# Side-chain replacements in a nanobody against a DUF1877 protein

A surface crowded with charged side chains poses a chemical problem: each group that a binder covers gives up water and needs something in return. The site considered here, on a DUF1877 domain-containing protein from Streptomycetaceae, was largely helical and rich in arginine and aspartate, with some leucine, and was bordered by a strand and an acidic loop.

Target sequence: MAVTQQFARVAPDHLECCRATALDSPDADPGWDPPVDDTLDTDWALGGLLRYCRARVPDPGLTALLERVIDGDPGGDIGFLDHPGFYDGIDGPPRILSPAAVSDICRALDRVDLDDVLSGLPADPAEAAVACGFGGFKGDVRAYPARHFTATRDFFRSAALLGICMLVWRD

Starting nanobody (VHH): QVQLQESGGGLVQPGGSLRLSCAASGSIFGIYSVGWYRQAPGKQREPVAISESNGRLLYAEPVKGRFTISRDNAQNKVYLQMNSLKPEDTAVYYCWLSLDYRGIQSWGQGTQVTVSS

This is the structural model for those sequences.
Amino acid sequence: MAVTQQFARVAPDHLECCRATALDSPDADPGWDPPVDDTLDTDWALGGLLRYCRARVPDPGLTALLERVIDGDPGGDIGFLDHPGFYDGIDGPPRILSPAAVSDICRALDRVDLDDVLSGLPADPAEAAVACGFGGFKGDVRAYPARHFTATRDFFRSAALLGICMLVWRD
Amino acid sequence: QVQLQESGGGLVQPGGSLRLSCAASGSIFGIYSVGWYRQAPGKQREPVAISESNGRLLYAEPVKGRFTISRDNAQNKVYLQMNSLKPEDTAVYYCWLSLDYRGIQSWGQGTQVTVSS
């Protein structure tokens, strides 16, 4: 199954509107319909970057940062989003990052020197693809995680500027 | 390697205006997010305004309606128009950009903005 990493930046008030909608609905549907510009799909790139970092980059802080970005934080009373109206249900329910967590993650992402991180990728493209777990990948193995890391960092930066939450899930 | 240089800071009275400019030194390719950060004395650096690569303009709540970010891709410049300035806007303002195809970002050296009577 081809699931990808999903993010949505969402104001706490809008999230509460979705909670109220779910409570009032006979099928508990939260009525989730965000603007496209407030969602981000990073495909498999962040998972690949994490796999590479675990194997080749001895930096537990970077590994922990990427894990938190991919998995989110526990809690947040968002069980109402565990519903077919939100996601396909393949890979666990959505998780959340509070505005404070988003701000902390944004600062940490801003300190990552991605060029330095990726300097350990094998020169051979096939070997580099294996290091990231991209079996059968036919694109640029360095550019792919770099583009999606940049998109993720910019998305978190905008969420931090707006002082809002981040929802994370796979779909 | 892209270097960024801010200009336009200075001392201004409350209610006044300043226009910050940021010039990039070298060729810039692809799609960028660009923006302005500020750091007040004793505080952490915080984002102020972002021009996202998709053209969306975002502002921090304390500056919304008073500050306007714009860019001139032909001249490789980014601007921040700051109106109705308040003493709490006093900070060093930093230009920032992100080059999406390499995961690389660049920061300027900063320009001081002081709002005081």
């Amino acid at each position: 199954m081809a699931v990808t990493q999903q993010f949505a930046r969402v104001a706490p008030d809008h999230l509460e509107c979705c909670r109220a909608t779910a409570l009032d609905s006979p099928d508990a549907d939260p009525g989730w319909d965000p603007p496209v510009d407030d969602t981000l799909d990073t495909d498999w790139a962040l998972g690949g970057l994490l796999r590479y970092c675990r194997a080749r980059v001895p930096d537990p802080g970077l590994t922990a940062l990427l894990e938190r970005v991919i998995d989110g934080d526990p809690g947040g009373d968002i069980g109402f989003l565990d519903h077919p109206g939100f996601y396909d249900g393949i890979d666990g329910p959505p998780r959340i990052l509070s505005p404070a967590a988003v701000s902390d993650i944004c600062r940490a992402l801003d300190r990552v020197d991605l060029d330095d991180v990726l300097s350990g990728l094998p020169a051979d493209p096939a070997e580099a693809a294996v290091a990231c777990g991209f079996g059968g990948f036919k694109g640029d193995v360095r550019a792919y995680p770099a583009r999606h890391f940049t998109a993720t960092r910019d998305f978190f930066r905008s969420a931090a500027l707006l002082g809002i939450c981040m929802l994370v899930w796979r779909d | 390697q892209v270097q960024l240089q801010e200009s336009g800071g200075g001392l201004v009275q409350p209610g006044g205006s300043l226009r910050l400019s940021c010039a990039a030194s070298g060729s810039i390719f692809g799609i960028y997010s660009v923006g302005w950060y500020r750091q007040a004395p004793g505080k952490q650096r915080e984002p102020v305004a972002i021009s996202e690569s998709n053209g969306r303009l975002l502002y921090a709540e304390p500056v919304k309606g008073r500050f306007t970010i714009s860019r001139d891709n032909a001249q490789n410049k980014v601007y921040l128009q700051m109106n109705s300035l308040k003493p709490e806007d006093t900070a060093v303002y930093y230009c920032w950009l992100s080059l999406d195809y390499r995961g690389i970002q660049s920061w300027g050296q900063g320009t001081q903005v002081t709002v005081s009577s």

All structures and binding changes were computed by a model that evaluated predicted interfaces, and none was measured. Residues were numbered sequentially along each chain, without an antibody numbering scheme. Each candidate was built on, and compared with, the incumbent, the best design up to that point.

## 1. R56I and S98L

Together, R56I in CDR2 and S98L in CDR3 were predicted to impair binding severely. Binder R56 had formed a salt bridge with target D38, despite lying near the like-charged target R9, while S98 had grazed target T150, R153 and D154. The candidate could not be placed reliably on the target. Both replacements put hydrocarbon beside charged groups, a plausible cost that could not be divided between them.

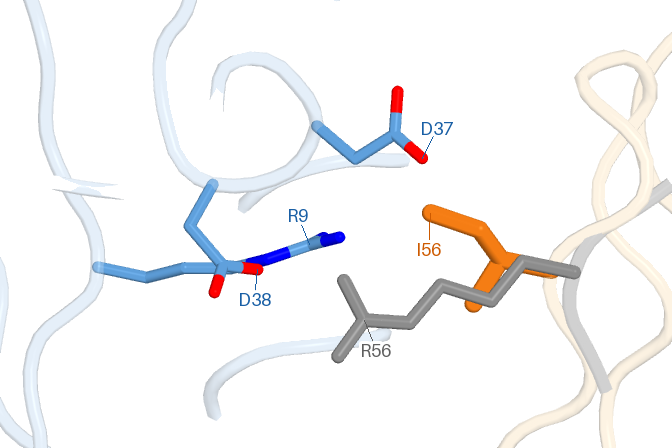
R56I overlaid on the earlier pose near target R9, D37 and D38, with the old side chain gray, the new one orange and target residues blue. Dashes in these pictures mark polar contacts in a single prediction; only those that persist from model to model count as bonds in the text.

## 2. I50N and E52D

The CDR2 pair I50N and E52D made the nanobody far less likely to bind, by the model. Binder I50 had packed against target R157 and L161, and E52 had paired with target R9 and hydrogen-bonded to target S158. No dependable pose emerged. Asparagine offers little nonpolar surface, and aspartate keeps the charge with a shorter reach, so either could have been responsible.

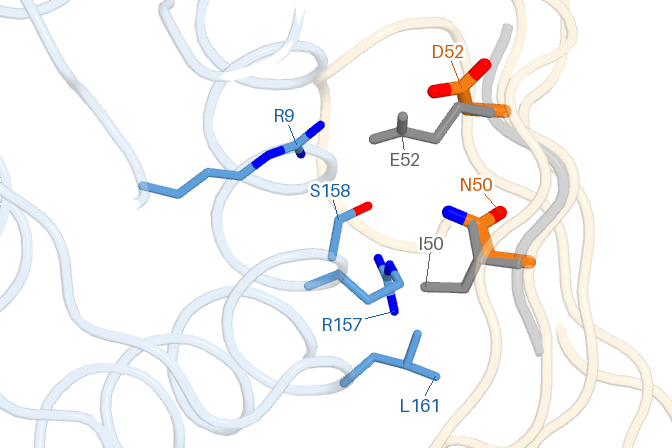
I50N and E52D overlaid on the earlier pose, with target R9, R157, S158 and L161.

## 3. I50W and D100Y

Combining I50W with the CDR3 replacement D100Y was predicted to be highly damaging. Binder D100 had only brushed target A146, R147 and T150, whereas I50 had rested on target R157 and L161. Tryptophan may have been too bulky for that space, but the pose was too uncertain to show a clash or to exclude a cost from the tyrosine.

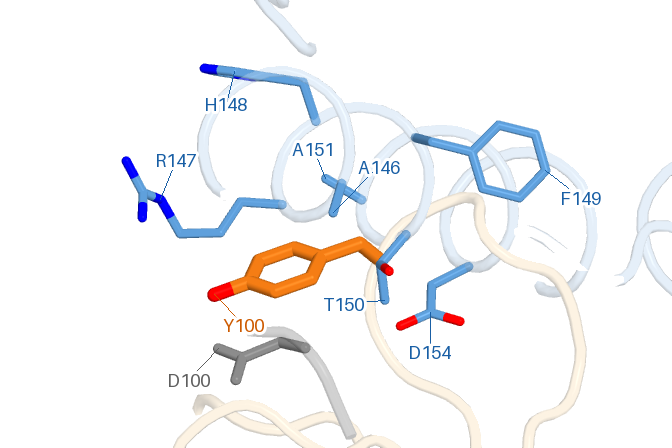
D100Y superimposed on the earlier pose, near target A146, R147, T150 and D154.

## 4. W96Y and G103N

A large loss of predicted binding followed W96Y and G103N, both in CDR3. Binder W96 had lain against target R157, and the G103 backbone had hydrogen-bonded to target T150 and R153. The model found no convincing arrangement for the candidate. Tyrosine would offer the arginine a smaller aromatic face, and a side chain at 103 might hinder the backbone's close approach.

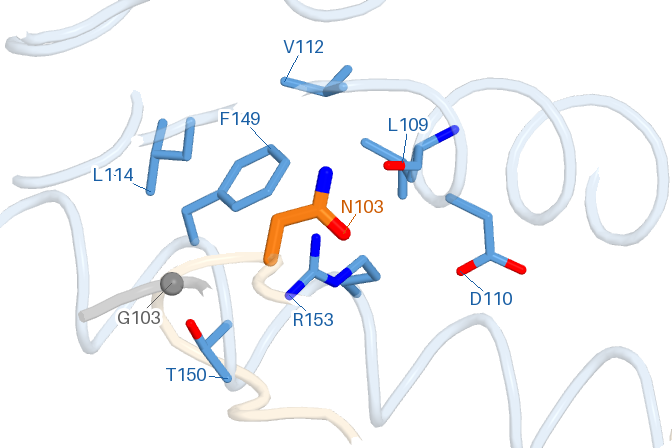
G103N superimposed on the earlier pose, near target D110, F149, T150 and R153.

## 5. S33V and L58I

With S33V in CDR1 and L58I in CDR2, the nanobody was much less likely to bind, by the model. Binder S33 had hydrogen-bonded to target D154, and L58 had packed on target S158 and L162. The new pose was unreliable. Both incoming residues branch at the β-carbon, and extra bulk near the backbone may have fitted poorly at either position.

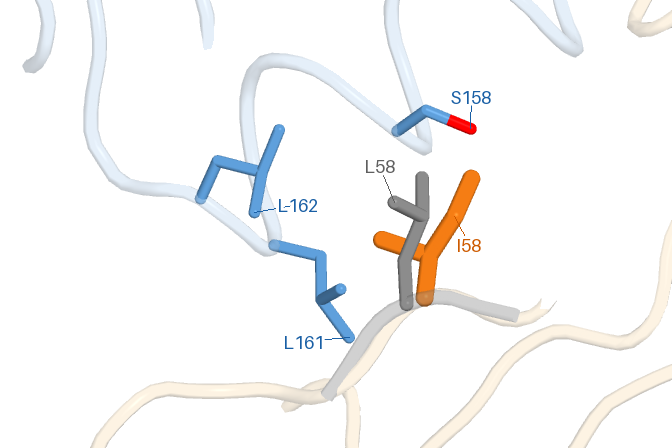
L58I laid onto the earlier pose, beside target S158, L161 and L162.

## 6. N54M and R56K

The CDR2 replacements N54M and R56K were predicted to impair binding greatly. Both lay by the target's acidic loop, where binder N54 had skimmed D37 and R56 had paired with D38. The complex could not be modelled with confidence. Methionine is a poor partner for a carboxylate and lysine has fewer hydrogen-bonding options than arginine, but neither effect was isolated. The starting design remained the incumbent.

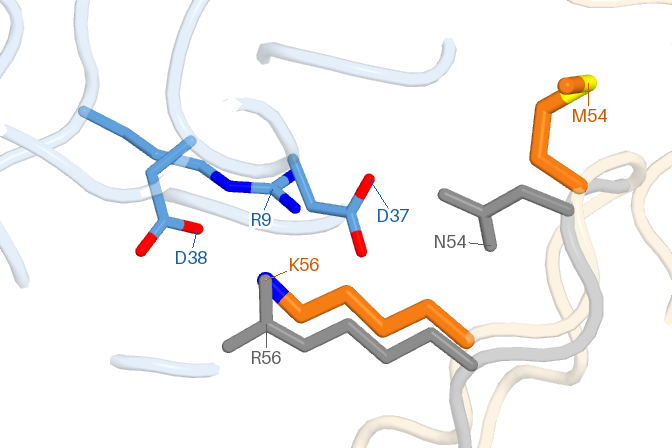
R56K and N54M laid onto the earlier pose, with target R9, D37 and D38.

## 7. L99G and Y101T

In CDR3, L99G and Y101T were together predicted to improve binding. Binder position 99 had grazed target T150 and now also grazed R153, while position 101 stayed in marginal contact with target A143, A146 and R147. Hydrogen bonds were lost from the binder G103 backbone to target T150 and from binder Q105 to the target D110 backbone. The contacts did not explain the gain, although smaller side chains may have let the loop settle more easily. Both replacements were carried forward.

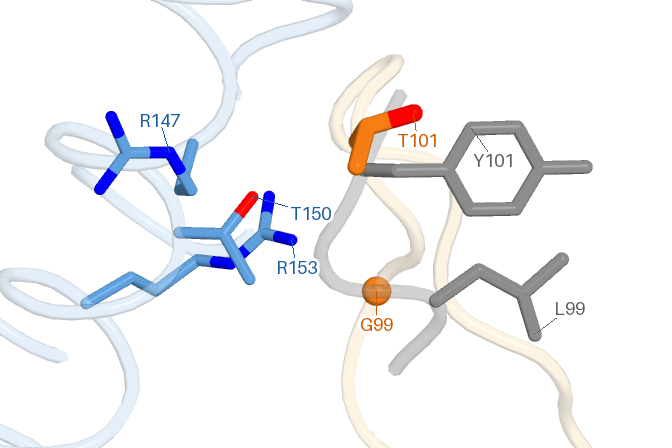
Y101T and L99G, with target R147, T150 and R153.

## 8. T101Y and Q105N

Restoring tyrosine through T101Y, along with Q105N in the same loop, was predicted to be damaging. Binder Y101 packed on target A143, which threonine had hardly reached. Binder Q105 had hydrogen-bonded to target D110 and R157 and packed on R153; the shorter asparagine bonded to D110 and R153 instead. The added aromatic contact thus came with no net benefit, though either replacement could have caused the decline.

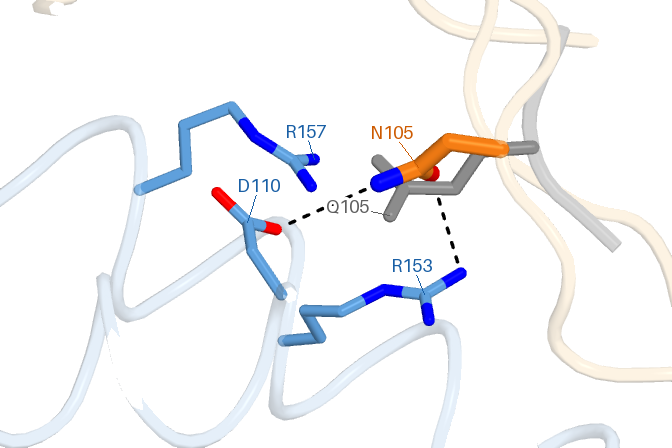
Q105N among target D110, R153 and R157.

## 9. T101I

On its own, T101I left the nanobody less likely to bind, by the model. Like threonine, isoleucine made only glancing contact with target A143, A146 and R147. Elsewhere, binder Q105 regained its hydrogen bond to the target D110 backbone, and binder N54 lost one that it made to target D37 in the incumbent. A small polar residue probably suited this peripheral position better than a hydrophobe with little to pack against.

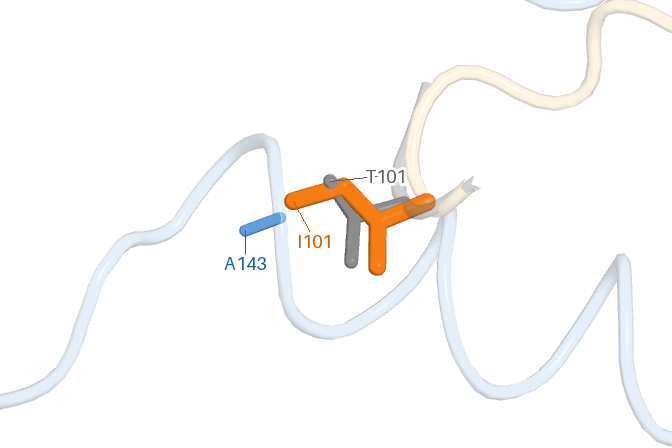
T101I near target A143.

## 10. R56K and Y59W

Predicted binding was impaired by the CDR2 pair R56K and Y59W. Binder K56 kept the salt bridge with target D38, remained near target R9 and packed on target D37, but the hydrogen bond from binder N54 to D37 disappeared. Tryptophan at 59 engaged target L161 and L162 no more than tyrosine had. Conserving the charge may not have preserved the geometry at the acidic loop, although a cost from W59 remained possible.

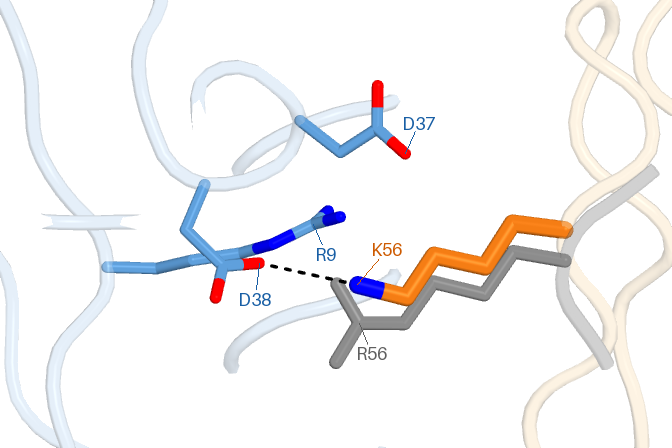
R56K beside target R9, D37 and D38.

## 11. S98N

The single CDR3 replacement S98N was predicted to be severely damaging. In the incumbent, binder S98 hydrogen-bonded to target D154. Asparagine kept that bond, packed on D154 and bonded to target R153, while binder S33 regained a bond to D154. These richer contacts did not account for the result. The larger amide may have been strained or costly to desolvate in a space that suited serine.

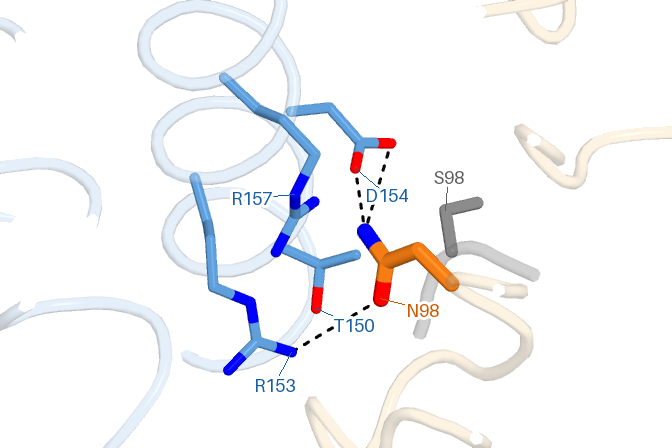
S98N, with target T150, R153, D154 and R157.

## 12. I50Y and E52K

By the model, I50Y with E52K made binding far less likely, and no trustworthy pose was obtained. Lysine put a positive charge where binder E52 had paired with target R9, so repulsion was a reasonable inference. Tyrosine also added bulk where I50 had met target R157 and L161, and may have contributed.

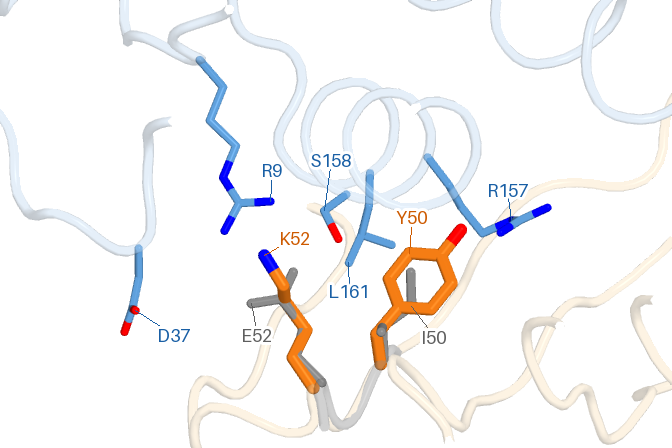
E52K and I50Y overlaid on the earlier pose, with target R9, R157, S158 and L161.

## 13. R56K and R102M

R56K, this time joined by R102M in CDR3, was predicted to impair binding. Binder R102 had only skirted target L114, D115 and A146 in the incumbent, whereas methionine packed on target R142 and A146. Binder K56 retained the salt bridge to target D38, but binder N54 again lost its bond to target D37. The recurrence suggested that lysine disturbed its neighbour, though T101I had caused the same loss and R56K was never tested alone.

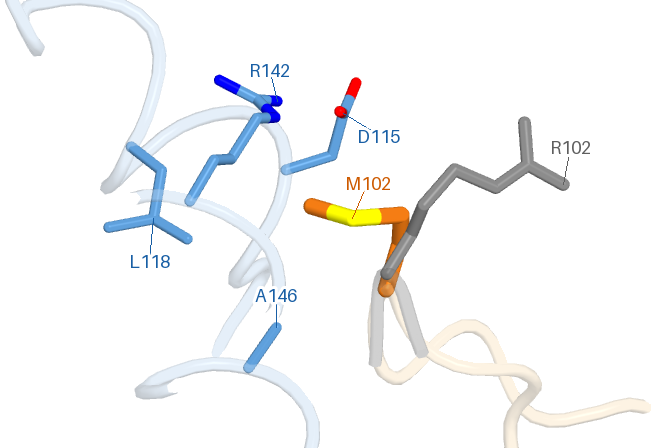
R102M near target D115, L118, R142 and A146.

## 14. E52Q and R56K

The combination of E52Q and R56K was predicted to be very damaging and gave no credible pose. Glutamine has the reach of binder E52 and could in principle bond to target S158, but it cannot form a salt bridge with target R9. Since other candidates bearing K56 had kept a pose, the missing negative charge was the likelier cause.

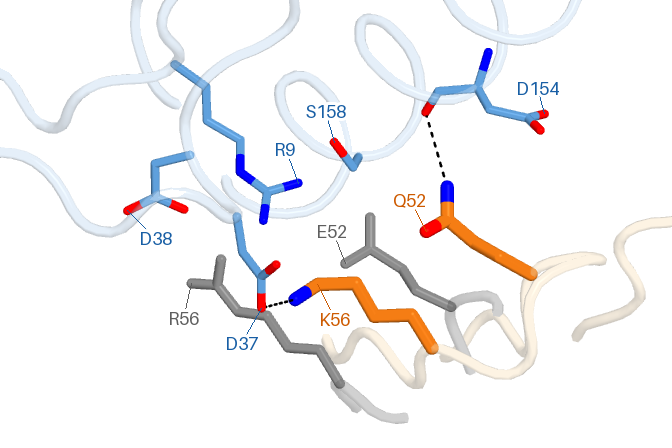
R56K and E52Q, with target R9, D37, D38 and S158.

## 15. S98K and G103E

S98K and G103E in CDR3 sharply lowered the modelled likelihood of binding. Binder S98 had hydrogen-bonded to target D154, and the G103 backbone to target R153. Although the new charges looked complementary to those partners, the candidate's placement was uncertain. Long side chains may not have fitted where the loop ran close to the helix, consistent with the earlier enlargements at both positions.

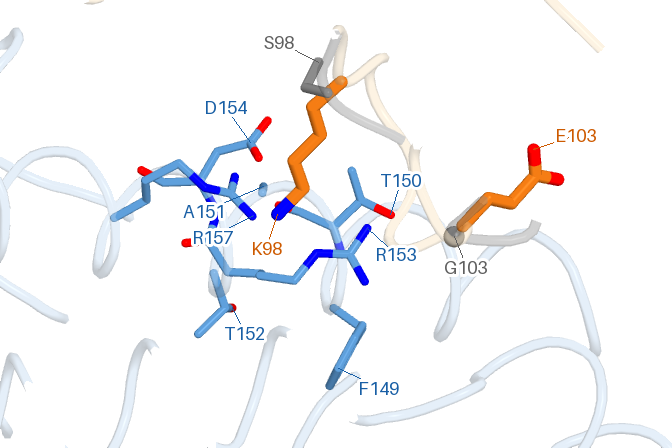
G103E and S98K laid onto the earlier pose, near target T150, R153, D154 and R157.

## 16. N54Y and W96E

Binding was predicted to be greatly impaired by N54Y with W96E. Binder N54 had hydrogen-bonded to target D37, and W96 had packed on target R157. No reliable complex resulted. Glutamate could in principle attract the arginine but lacks the broad face of an indole, and tyrosine may have been too large beside the acidic loop. The incumbent was still candidate 7.

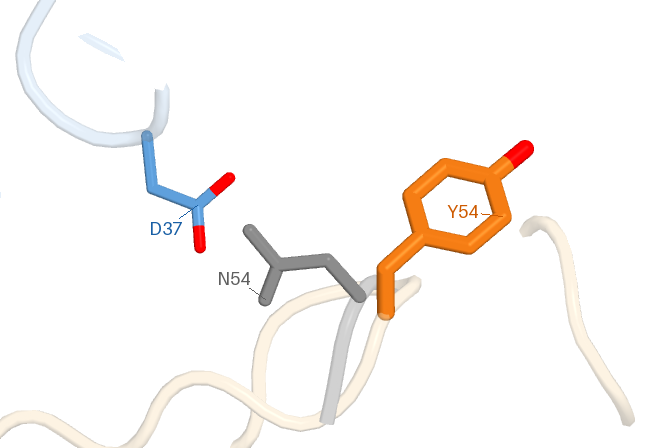
N54Y superimposed on the earlier pose, beside target D37.

## 17. Y32K and S33A

The CDR1 pair Y32K and S33A was predicted to be advantageous. Neither tyrosine nor lysine at binder position 32 made a persistent target contact. Binder S33 only grazed target D154 in the incumbent, as did alanine, so its hydroxyl appeared dispensable. Binder Q105 recovered its hydrogen bond to the target D110 backbone. Any benefit was probably indirect and could not be assigned to one replacement. Both entered the new incumbent.

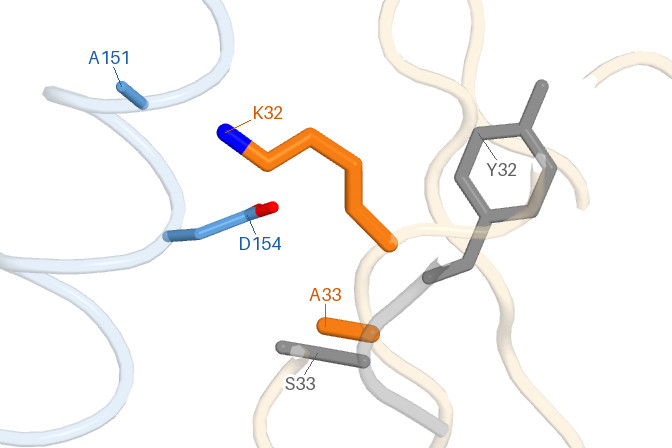
S33A and Y32K, with target A151 and D154.

## 18. Q105V

With Q105V in CDR3, the nanobody was more likely to bind, by the model. Glutamine had hydrogen-bonded to target D110, including its backbone, and to R157, and had packed on R153; valine merely brushed R153. Binder framework residue Y37 exchanged its hydrogen bond to R157 for a hydrogen bond and packing with D110. Binder I50 gained packing on target S158, while W96 lost packing on target D154. Removing the long amide may have allowed the framework to seat better. The replacement was retained.

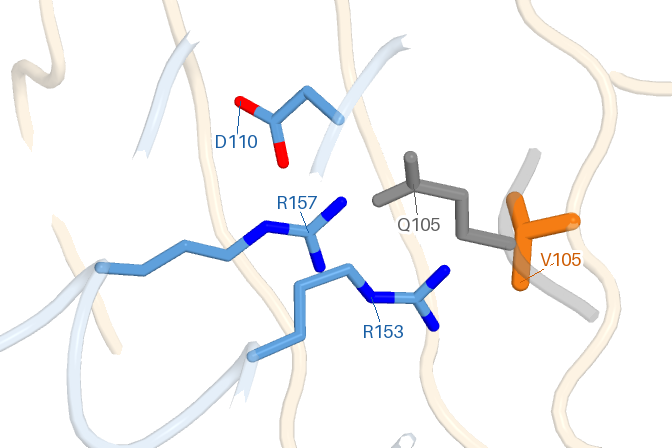
Q105V, with target D110, R153 and R157.

## The final design and what the target favored

Candidate 18 was the best design overall, carrying Y32K, S33A, L99G, Y101T and Q105V. It had a confidently modelled interface and was predicted to bind far better than the starting nanobody.

Final sequence: QVQLQESGGGLVQPGGSLRLSCAASGSIFGIKAVGWYRQAPGKQREPVAISESNGRLLYAEPVKGRFTISRDNAQNKVYLQMNSLKPEDTAVYYCWLSGDTRGIVSWGQGTQVTVSS

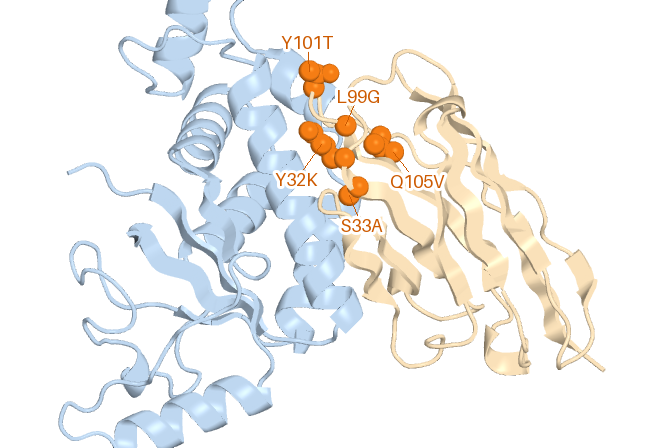
The whole final complex, with the target pale blue, the binder pale orange and the side chains that differ from the start shown as orange spheres.

The predictions favored a nonpolar core, with medium-sized aliphatic residues at binder positions 50 and 58 and framework P47 covering the target patch around L161, and the W96 indole against target R157. Around it, they favored polar partners of matching charge and reach: binder E52 for target R9 and S158, N54 for target D37, R56 for target D38 and the small S98 for target D154. In the framework, binder Y37 and W107 met target D110, and Q44 met target R107. These framework residues were never varied, and most other assignments rested on paired replacements.

Away from those anchors, the predictions favored small side chains: alanine at binder position 33, glycine at 99 and 103, threonine at 101 and valine at 105. They weighed against shortening, neutralizing or reversing E52, placing aromatic or polar residues at 50, replacing W96 or R56, and enlarging 98, 101 or 103. Extra hydrogen bonds or apparent charge complementarity alone did not make a design more likely to bind, by the model.